# Side-chain substitutions at the interface of a nanobody with a Pseudomonas carrier domain

## The starting design

The starting design was a 122-residue nanobody modelled against a carrier domain-containing protein from Pseudomonas. All structures and binding effects described here are computational estimates that would require testing in the laboratory. Residues are numbered sequentially along each chain, not by an antibody scheme.

Target sequence: MRDAIFTIIHGALVEVNATRKEKIDLSSIDSLALYGTTGVFDSMQLVSFLAAVEEGLDDELGIEISLTSEKAVSQTISPFSSVSCLMDFIIAEQQPLLASA

Starting nanobody: QVQLVESGGGVVQAGGSLRLSCAASGSLSNALLMAWYRQAPGNVRRLVAAIFAKSGKTNYEDSVRGRFTISRDNAENTVSLQMNSLKPEDTAIYYCNVQQARRGLVVGVDSWGQGTQVTVSS

Predicted complex (target, then binder):
Amino acid sequence: MRDAIFTIIHGALVEVNATRKEKIDLSSIDSLALYGTTGVFDSMQLVSFLAAVEEGLDDELGIEISLTSEKAVSQTISPFSSVSCLMDFIIAEQQPLLASA
Amino acid sequence: QVQLVESGGGVVQAGGSLRLSCAASGSLSNALLMAWYRQAPGNVRRLVAAIFAKSGKTNYEDSVRGRFTISRDNAENTVSLQMNSLKPEDTAIYYCNVQQARRGLVVGVDSWGQGTQVTVSS
């Protein structure tokens, strides 16, 4: 599951790179800062990227999740701090037994 | 969890080709993703190519796009990586990875092979 989620995120970044003047370095994705002071996206770019990730998660894995929901944006540790944080958030949302406890 | 065995590695001159194969013990019918990773000396393991089981859509690292092709043979329970136009920077240990859905686990289960060495000499 984690590697499948990683591959979805990687594919979305490849698509973003197709339209950027300054290419995002995809060789060290796990620590890639997405949004914030050192992040690669402004707010509109982030929303477009997250939409691509949401589509891939649904299309390939059957995961229905909103990455721009109130829950996602109100996290103590932002899921948009890095790709690793985003993956951790997605994985945590797929564990309803733990969330319900 | 399936057992994965890679084969097809070896020594080849720059510009040459190799075909890696990954045989799975057990069913891949619940696979979500099959992938090849590589680890060069002194570096972390990185994605090279992936294929989604549901759609067959492929994803490639930029440095191998157009040179490498991932494919799956459901009848033979194998995943292959055709590597053309090899360069010295492709030298690495190549690992097969399969991510499977598993009842009772939200995240699923990874399987990794032990790796096969690819060495590209100039």

The nanobody sat across the target's N-terminal helix and the helical segment bearing E60 and L61. In CDR1, L32 rested on target L61, and L33 on target A4 and T7. In CDR2, F52 lay against target T7, I8 and E60, S55 hydrogen-bonded to target E60, and N59 to target H10 and the T7 backbone. CDR3 met target M1 through Q99 and V107, while its D110 lay near the like-charged target D3. Framework residues R46 and L47 reached target S27 and F6, respectively.

## CDR1 and CDR2 against the target helices

In round 1, F52N with V106R was predicted to weaken binding greatly. F52 had covered target T7, I8 and E60, whereas V106 had only grazed target M1 and Q94. The variant had no reliable pose. Losing the aromatic ring was a plausible cause, although the pair did not isolate it.

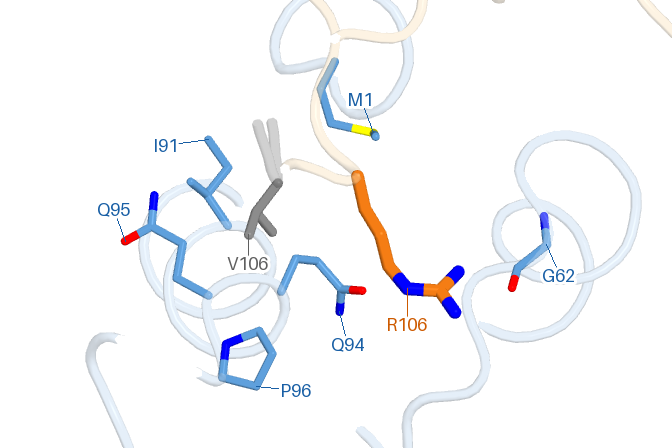
V106R overlaid on the earlier pose near target M1, Q94 and Q95, with the old side chain gray, the new one orange and target residues blue. Here and below, any dashes link polar atoms that lie close in one sampled model; the text goes by what most predictions agree on, which may be fewer bonds.

In round 2, K54L made the nanobody a weaker predicted binder. The lysine had lightly touched target D59 and E60, and the leucine variant could not be placed with confidence. A positive charge probably suited this acidic patch even without close contact.

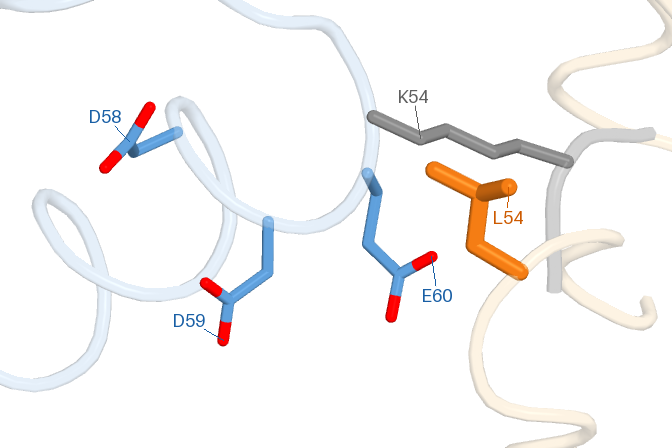
K54L beside target D58, D59 and E60.

In round 3, L33M gave an improvement in predicted binding and was carried forward. Methionine rested on target A4 and T7 as leucine had, and its unbranched, flexible chain may have fitted the helix surface more easily. In the framework, D62 gained contact with target L26 and R65 with target V14, while L47 left target F6.

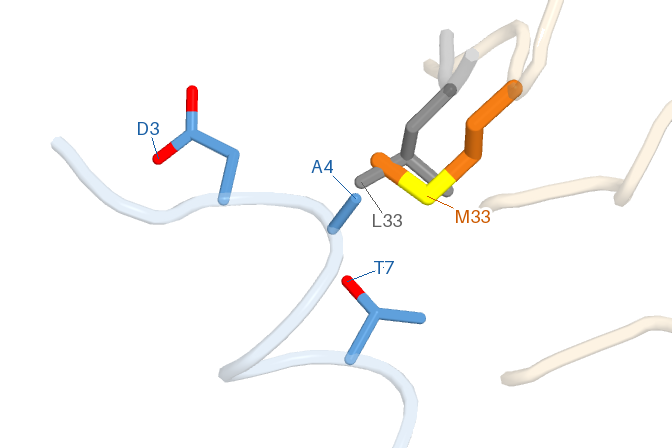
L33M with target D3, A4 and T7.

## CDR3 and its neighbours around the target N-terminus

After N59L, Q99V and D110H in round 4, the modelled interface was far less stable. N59 had lain on target T7 and H10, making a hydrogen bond to H10 that leucine could not supply. Q99 had only brushed target D3 and A4. Removing the like charge of D110 near target D3 did not rescue the combination, which had no dependable pose.

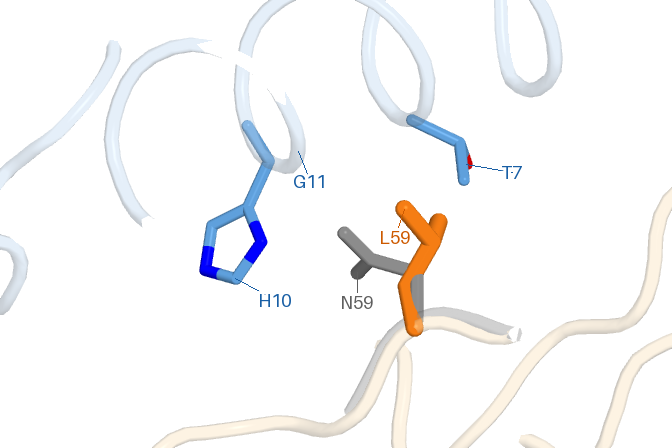
N59L overlaid on the earlier pose, with target T7, H10 and G11.

In round 5, Q99Y, A101R and V109T together strengthened predicted binding, and all were retained. Where glutamine had made marginal contact, Y99 lay against target M1, A4 and L61, a nonpolar surface suited to a ring. R101 newly grazed target L61, and position 109 stayed clear of the target. Contacts of K54 with target E60 and R65 with target V14 lapsed. Tyrosine was the likeliest contributor, but it was not tested alone.

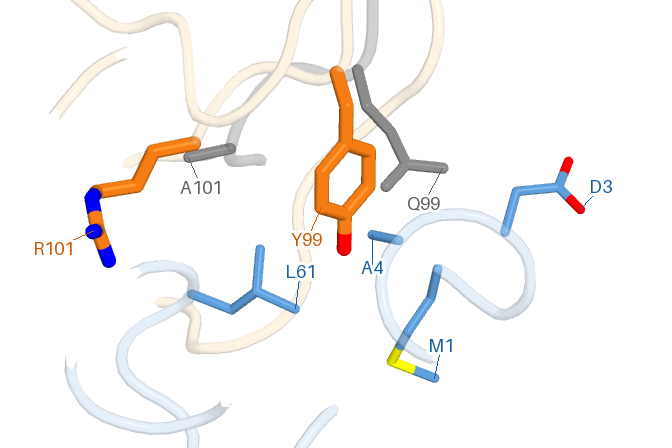
Q99Y and A101R with target M1, D3, A4 and L61.

In round 6, M34L and L105K yielded a stronger predicted binder and joined the best design so far. Position 34 made no steady target contact with either residue. L105 had skimmed target L97, whereas K105 lay against target M1, displacing Y99 and V107 as its packing partners. V106 formed a backbone-to-backbone hydrogen bond with target M1, and both V106 and F52 gained contact with target L61. This suggested a resettled CDR3, without showing which substitution mattered.

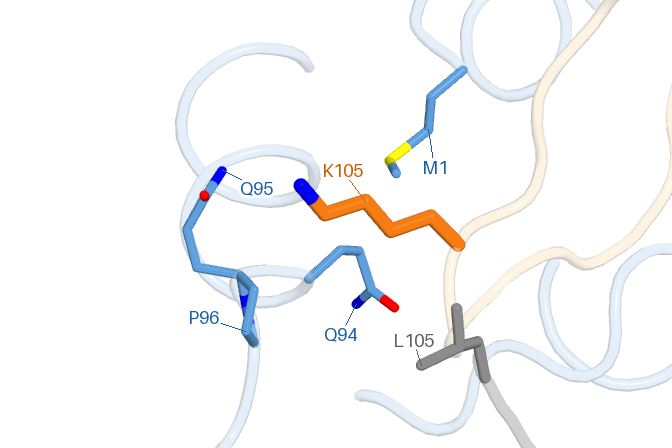
L105K with target M1, Q94, Q95 and P96, the previous binder overlaid on the new pose.

## The loops around target E60 and L61

In round 7, L32Q with K57G brought a steep decline in predicted binding, and no trustworthy pose emerged. L32 had made a hydrophobic contact with target L61, for which glutamine would be a poor substitute. K57 had just reached target E60, and glycine removed its charge and may have loosened CDR2. Either change could have been responsible.

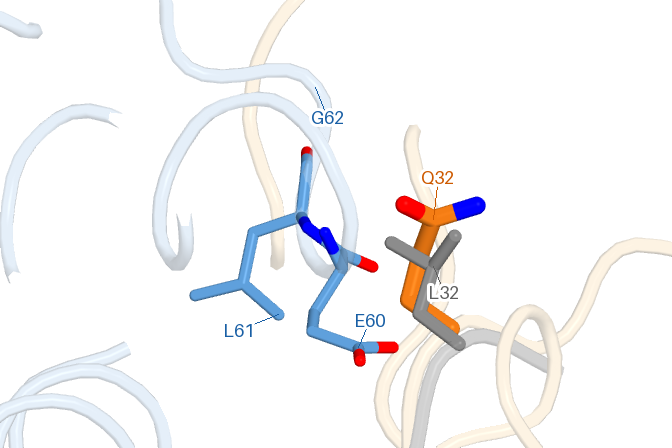
L32Q with target E60, L61 and G62.

After R102P in round 8, the modelled interface was plausibly more stable, and the proline was kept. Neither residue touched the target steadily, so the effect was presumably indirect, perhaps through stiffening of CDR3. Y99 regained target M1 and V107 reached target L98. K105 and the V106 backbone released target M1, and F52 left target L61.

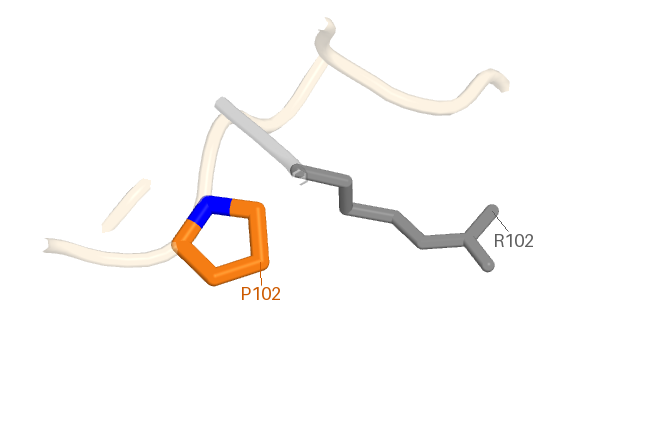
R102P, with the previous binder overlaid on the new pose and no target residue close enough to draw.

In round 9, M33L, K57R and R101K sharply weakened predicted binding. L33 still rested on target A4 and T7, K101 preserved the arginine's hydrogen bond to the target L61 backbone, and R57 gained a salt bridge with target E15. However, framework hydrogen bonds from Y37 to target D3 and from D62 to target H10 disappeared, while R46 and L47 resumed their starting contacts. The nanobody may have slipped back toward its original seating.

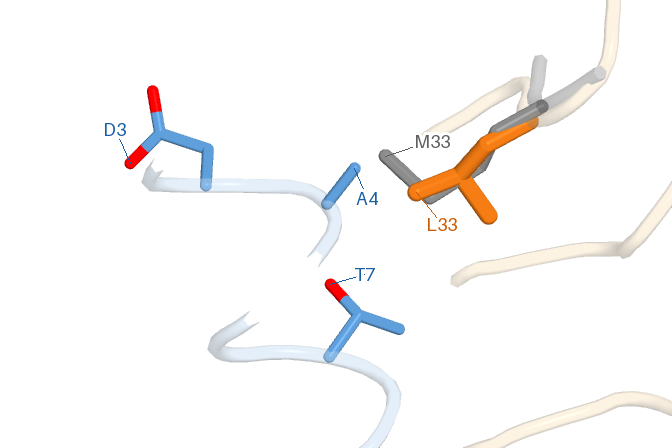
M33L with target D3, A4 and T7.

## Contacts from CDR3 and the flanking loops

In round 10, Y99E and V106T made a weaker predicted binder. E99 still touched target M1 and hydrogen-bonded to its backbone, but lacked the tyrosine's contact with target A4. V106 had lain against target L97 and L98, whereas T106 only brushed target Q94. Both changes put polar groups where nonpolar contact had been, and an acid near target D3 may have added repulsion.

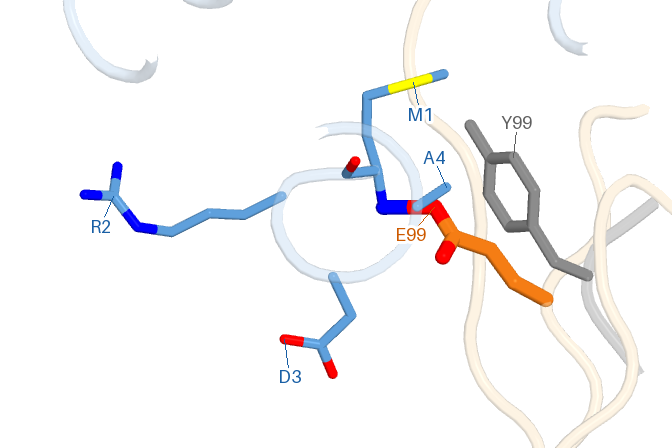
Y99E with target M1, R2, D3 and A4.

In round 11, S55G alone caused a large decline in predicted binding. The serine's hydrogen bond to target E60 gave way to a glancing contact, and the pose shifted, with K57 forming a salt bridge to target E15. The hydroxyl probably helped hold CDR2 in register, although glycine's flexibility could also have contributed.

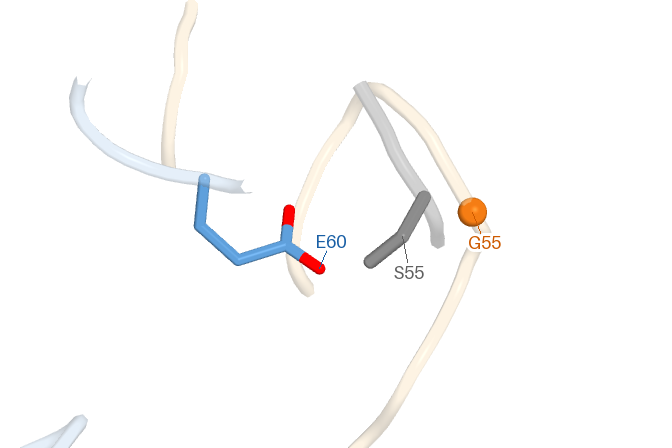
S55G beside target E60.

After M33L and L34M in round 12, the modelled interface was much less stable. Both restored starting residues, with L33 still on target A4 and T7 and position 34 still away from the target. As in round 9, Y37 lost its bond to target D3 and D62 its bond to target H10. New contacts, including a hydrogen bond from R101 to the target G62 backbone, did not compensate.

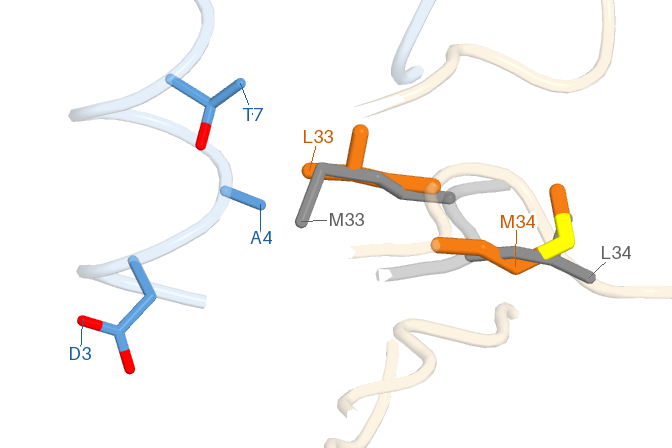
M33L and L34M with target D3, A4 and T7.

In round 13, L32I, S55D and Y99S were predicted to weaken binding severely, and no credible pose was found. The original residues had engaged target L61, E60, and M1 and A4, respectively. Aspartate would replace a hydrogen-bond donor with a charge repelled by target E60, serine would cover little of the tyrosine's surface, and isoleucine would reshape the contact with target L61. Their shares could not be separated.

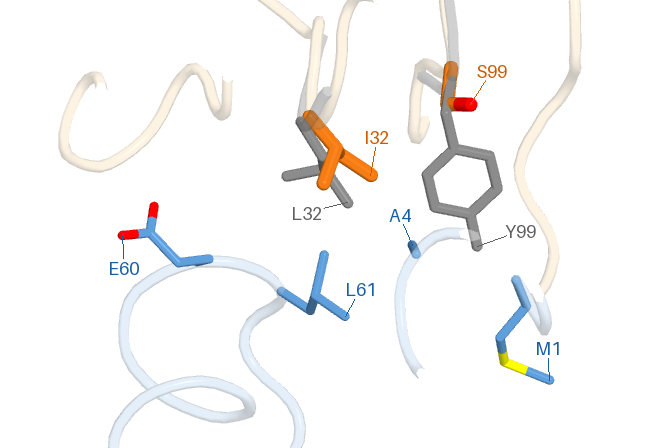
L32I and Y99S overlaid on the earlier pose, with target M1, A4, E60 and L61.

## The central helix face and its rim

In round 14, F52Y with N59T produced a much weaker predicted binder. Y52 kept the contacts with target T7, I8 and E60 and added a hydrogen bond to the T7 backbone. T59 retained the bond to target H10 but no longer lay against target T7 and H10. Y37, K54 and D62 lost their contacts with target D3, E60 and H10, respectively, suggesting that these conservative changes disturbed the wider fit.

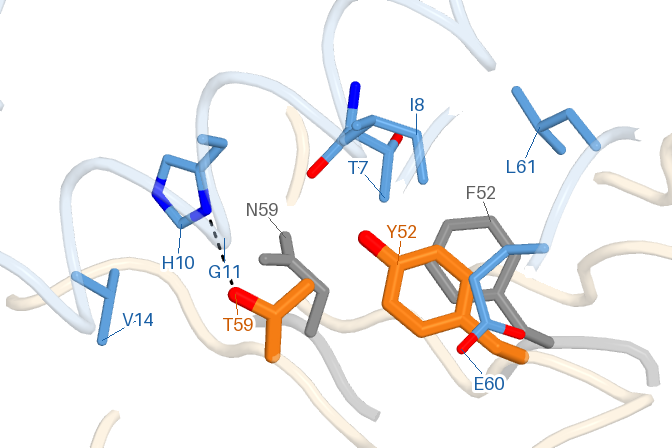
F52Y and N59T with target T7, I8, H10, E60 and L61.

In round 15, Y99V with V106G led to a pronounced decline in predicted binding. V99 scarcely reached target M1 and no longer met target A4, while G106 gave up target L97 and L98. Neighbouring V107 also left target L98. The smaller residues probably left both nonpolar patches poorly covered.

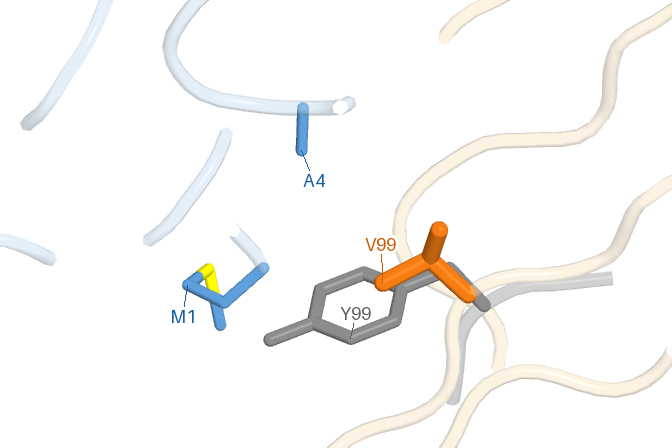
Y99V with target M1 and A4.

After F52L and V107W in round 16, the modelled interface was far less stable. L52 touched target T7, I8 and E60 as phenylalanine had. W107 exchanged target L98 for target M1, Q94 and Q95, and hydrogen-bonded to the Q94 backbone. The contacts alone did not explain a loss of this size.

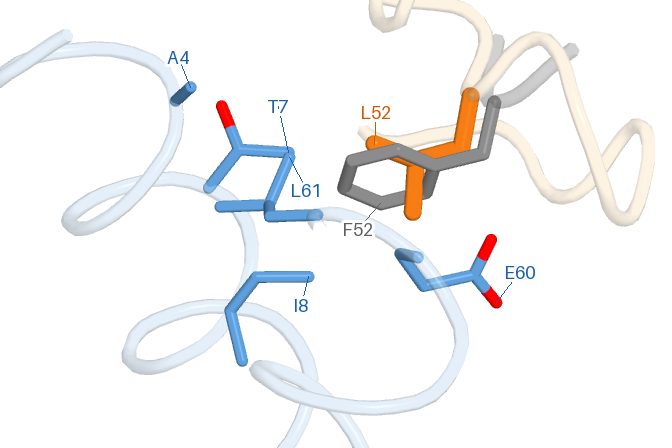
F52L with target A4, T7, I8, E60 and L61.

In round 17, F52N by itself greatly weakened predicted binding, again leaving no reliable pose. A small polar amide presumably could not replace the ring's cover of target T7, I8 and E60. This substitution could therefore have sufficed for the result of round 1.

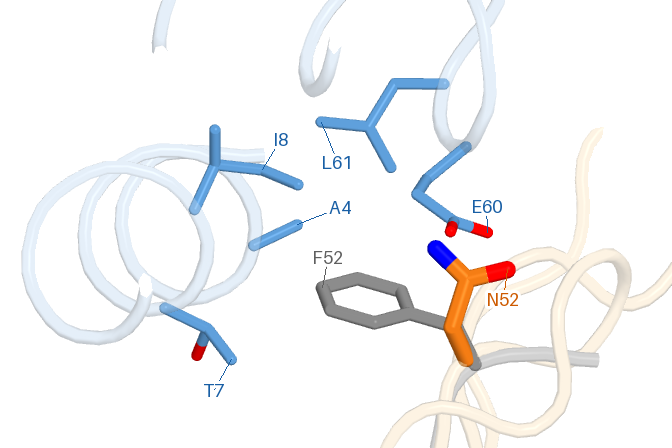
F52N overlaid on the earlier pose, with target A4, T7, I8, E60 and L61.

In round 18, M33L, S55Q and V106K gave a far weaker predicted binder. L33 stayed on target A4 and T7, but Q55 lost the hydrogen bond to target E60. K106 left target L97 and L98 and merely grazed target E93 and Q94, so both a polar anchor and a hydrophobic contact were missing. The bonds from Y37 to target D3 and D62 to target H10 vanished, as in every return to L33.

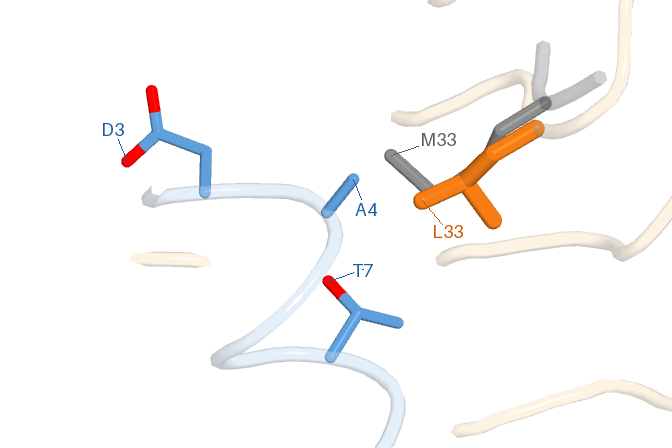
M33L with target D3, A4 and T7.

## The final design and the target's preferences

The best design overall emerged in round 8 and carried L33M, M34L, Q99Y, A101R, R102P, L105K and V109T. It had a confidently modelled interface and was predicted to bind far better than the starting design.

Final nanobody: QVQLVESGGGVVQAGGSLRLSCAASGSLSNALMLAWYRQAPGNVRRLVAAIFAKSGKTNYEDSVRGRFTISRDNAENTVSLQMNSLKPEDTAIYYCNVYQRPRGKVVGTDSWGQGTQVTVSS

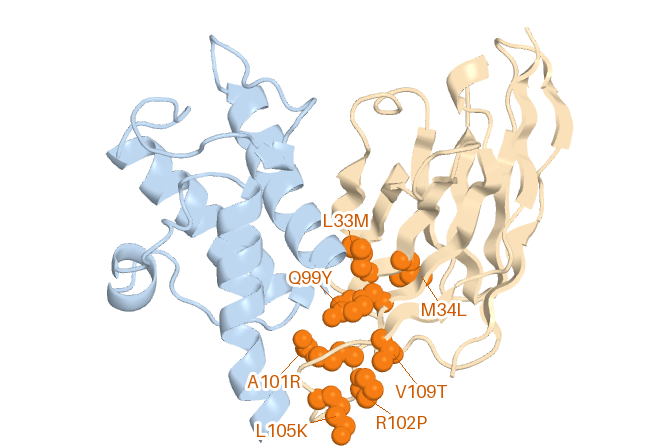
The final complex, with the target pale blue, the nanobody pale orange and side chains that differ from the start as orange spheres.

The predictions favored nonpolar cover of the target's N-terminal helix, with phenylalanine at nanobody position 52 over target T7 and I8, and methionine at 33 over target A4 and T7. At the acidic edge around target E60, they favored a small hydrogen-bond donor at 55 and lysine at 54. Proline was preferred to arginine at 102, away from the target. Each of these preferences was supported by a single substitution.

Evidence from combined changes was less direct. It favored tyrosine at 99 against target M1 and A4, leucine at 32 against target L61, valines at 106 and 107 by target L97 and L98, and asparagine at 59 beside target H10. Hydrogen bonds from framework Y37 and D62 to target D3 and H10 also accompanied the favored fit. The predictions argued against shrinking these nonpolar contacts or making them polar, removing the donor or positive charge near target E60, and accepting a new salt bridge or hydrogen bond at the cost of the existing seating.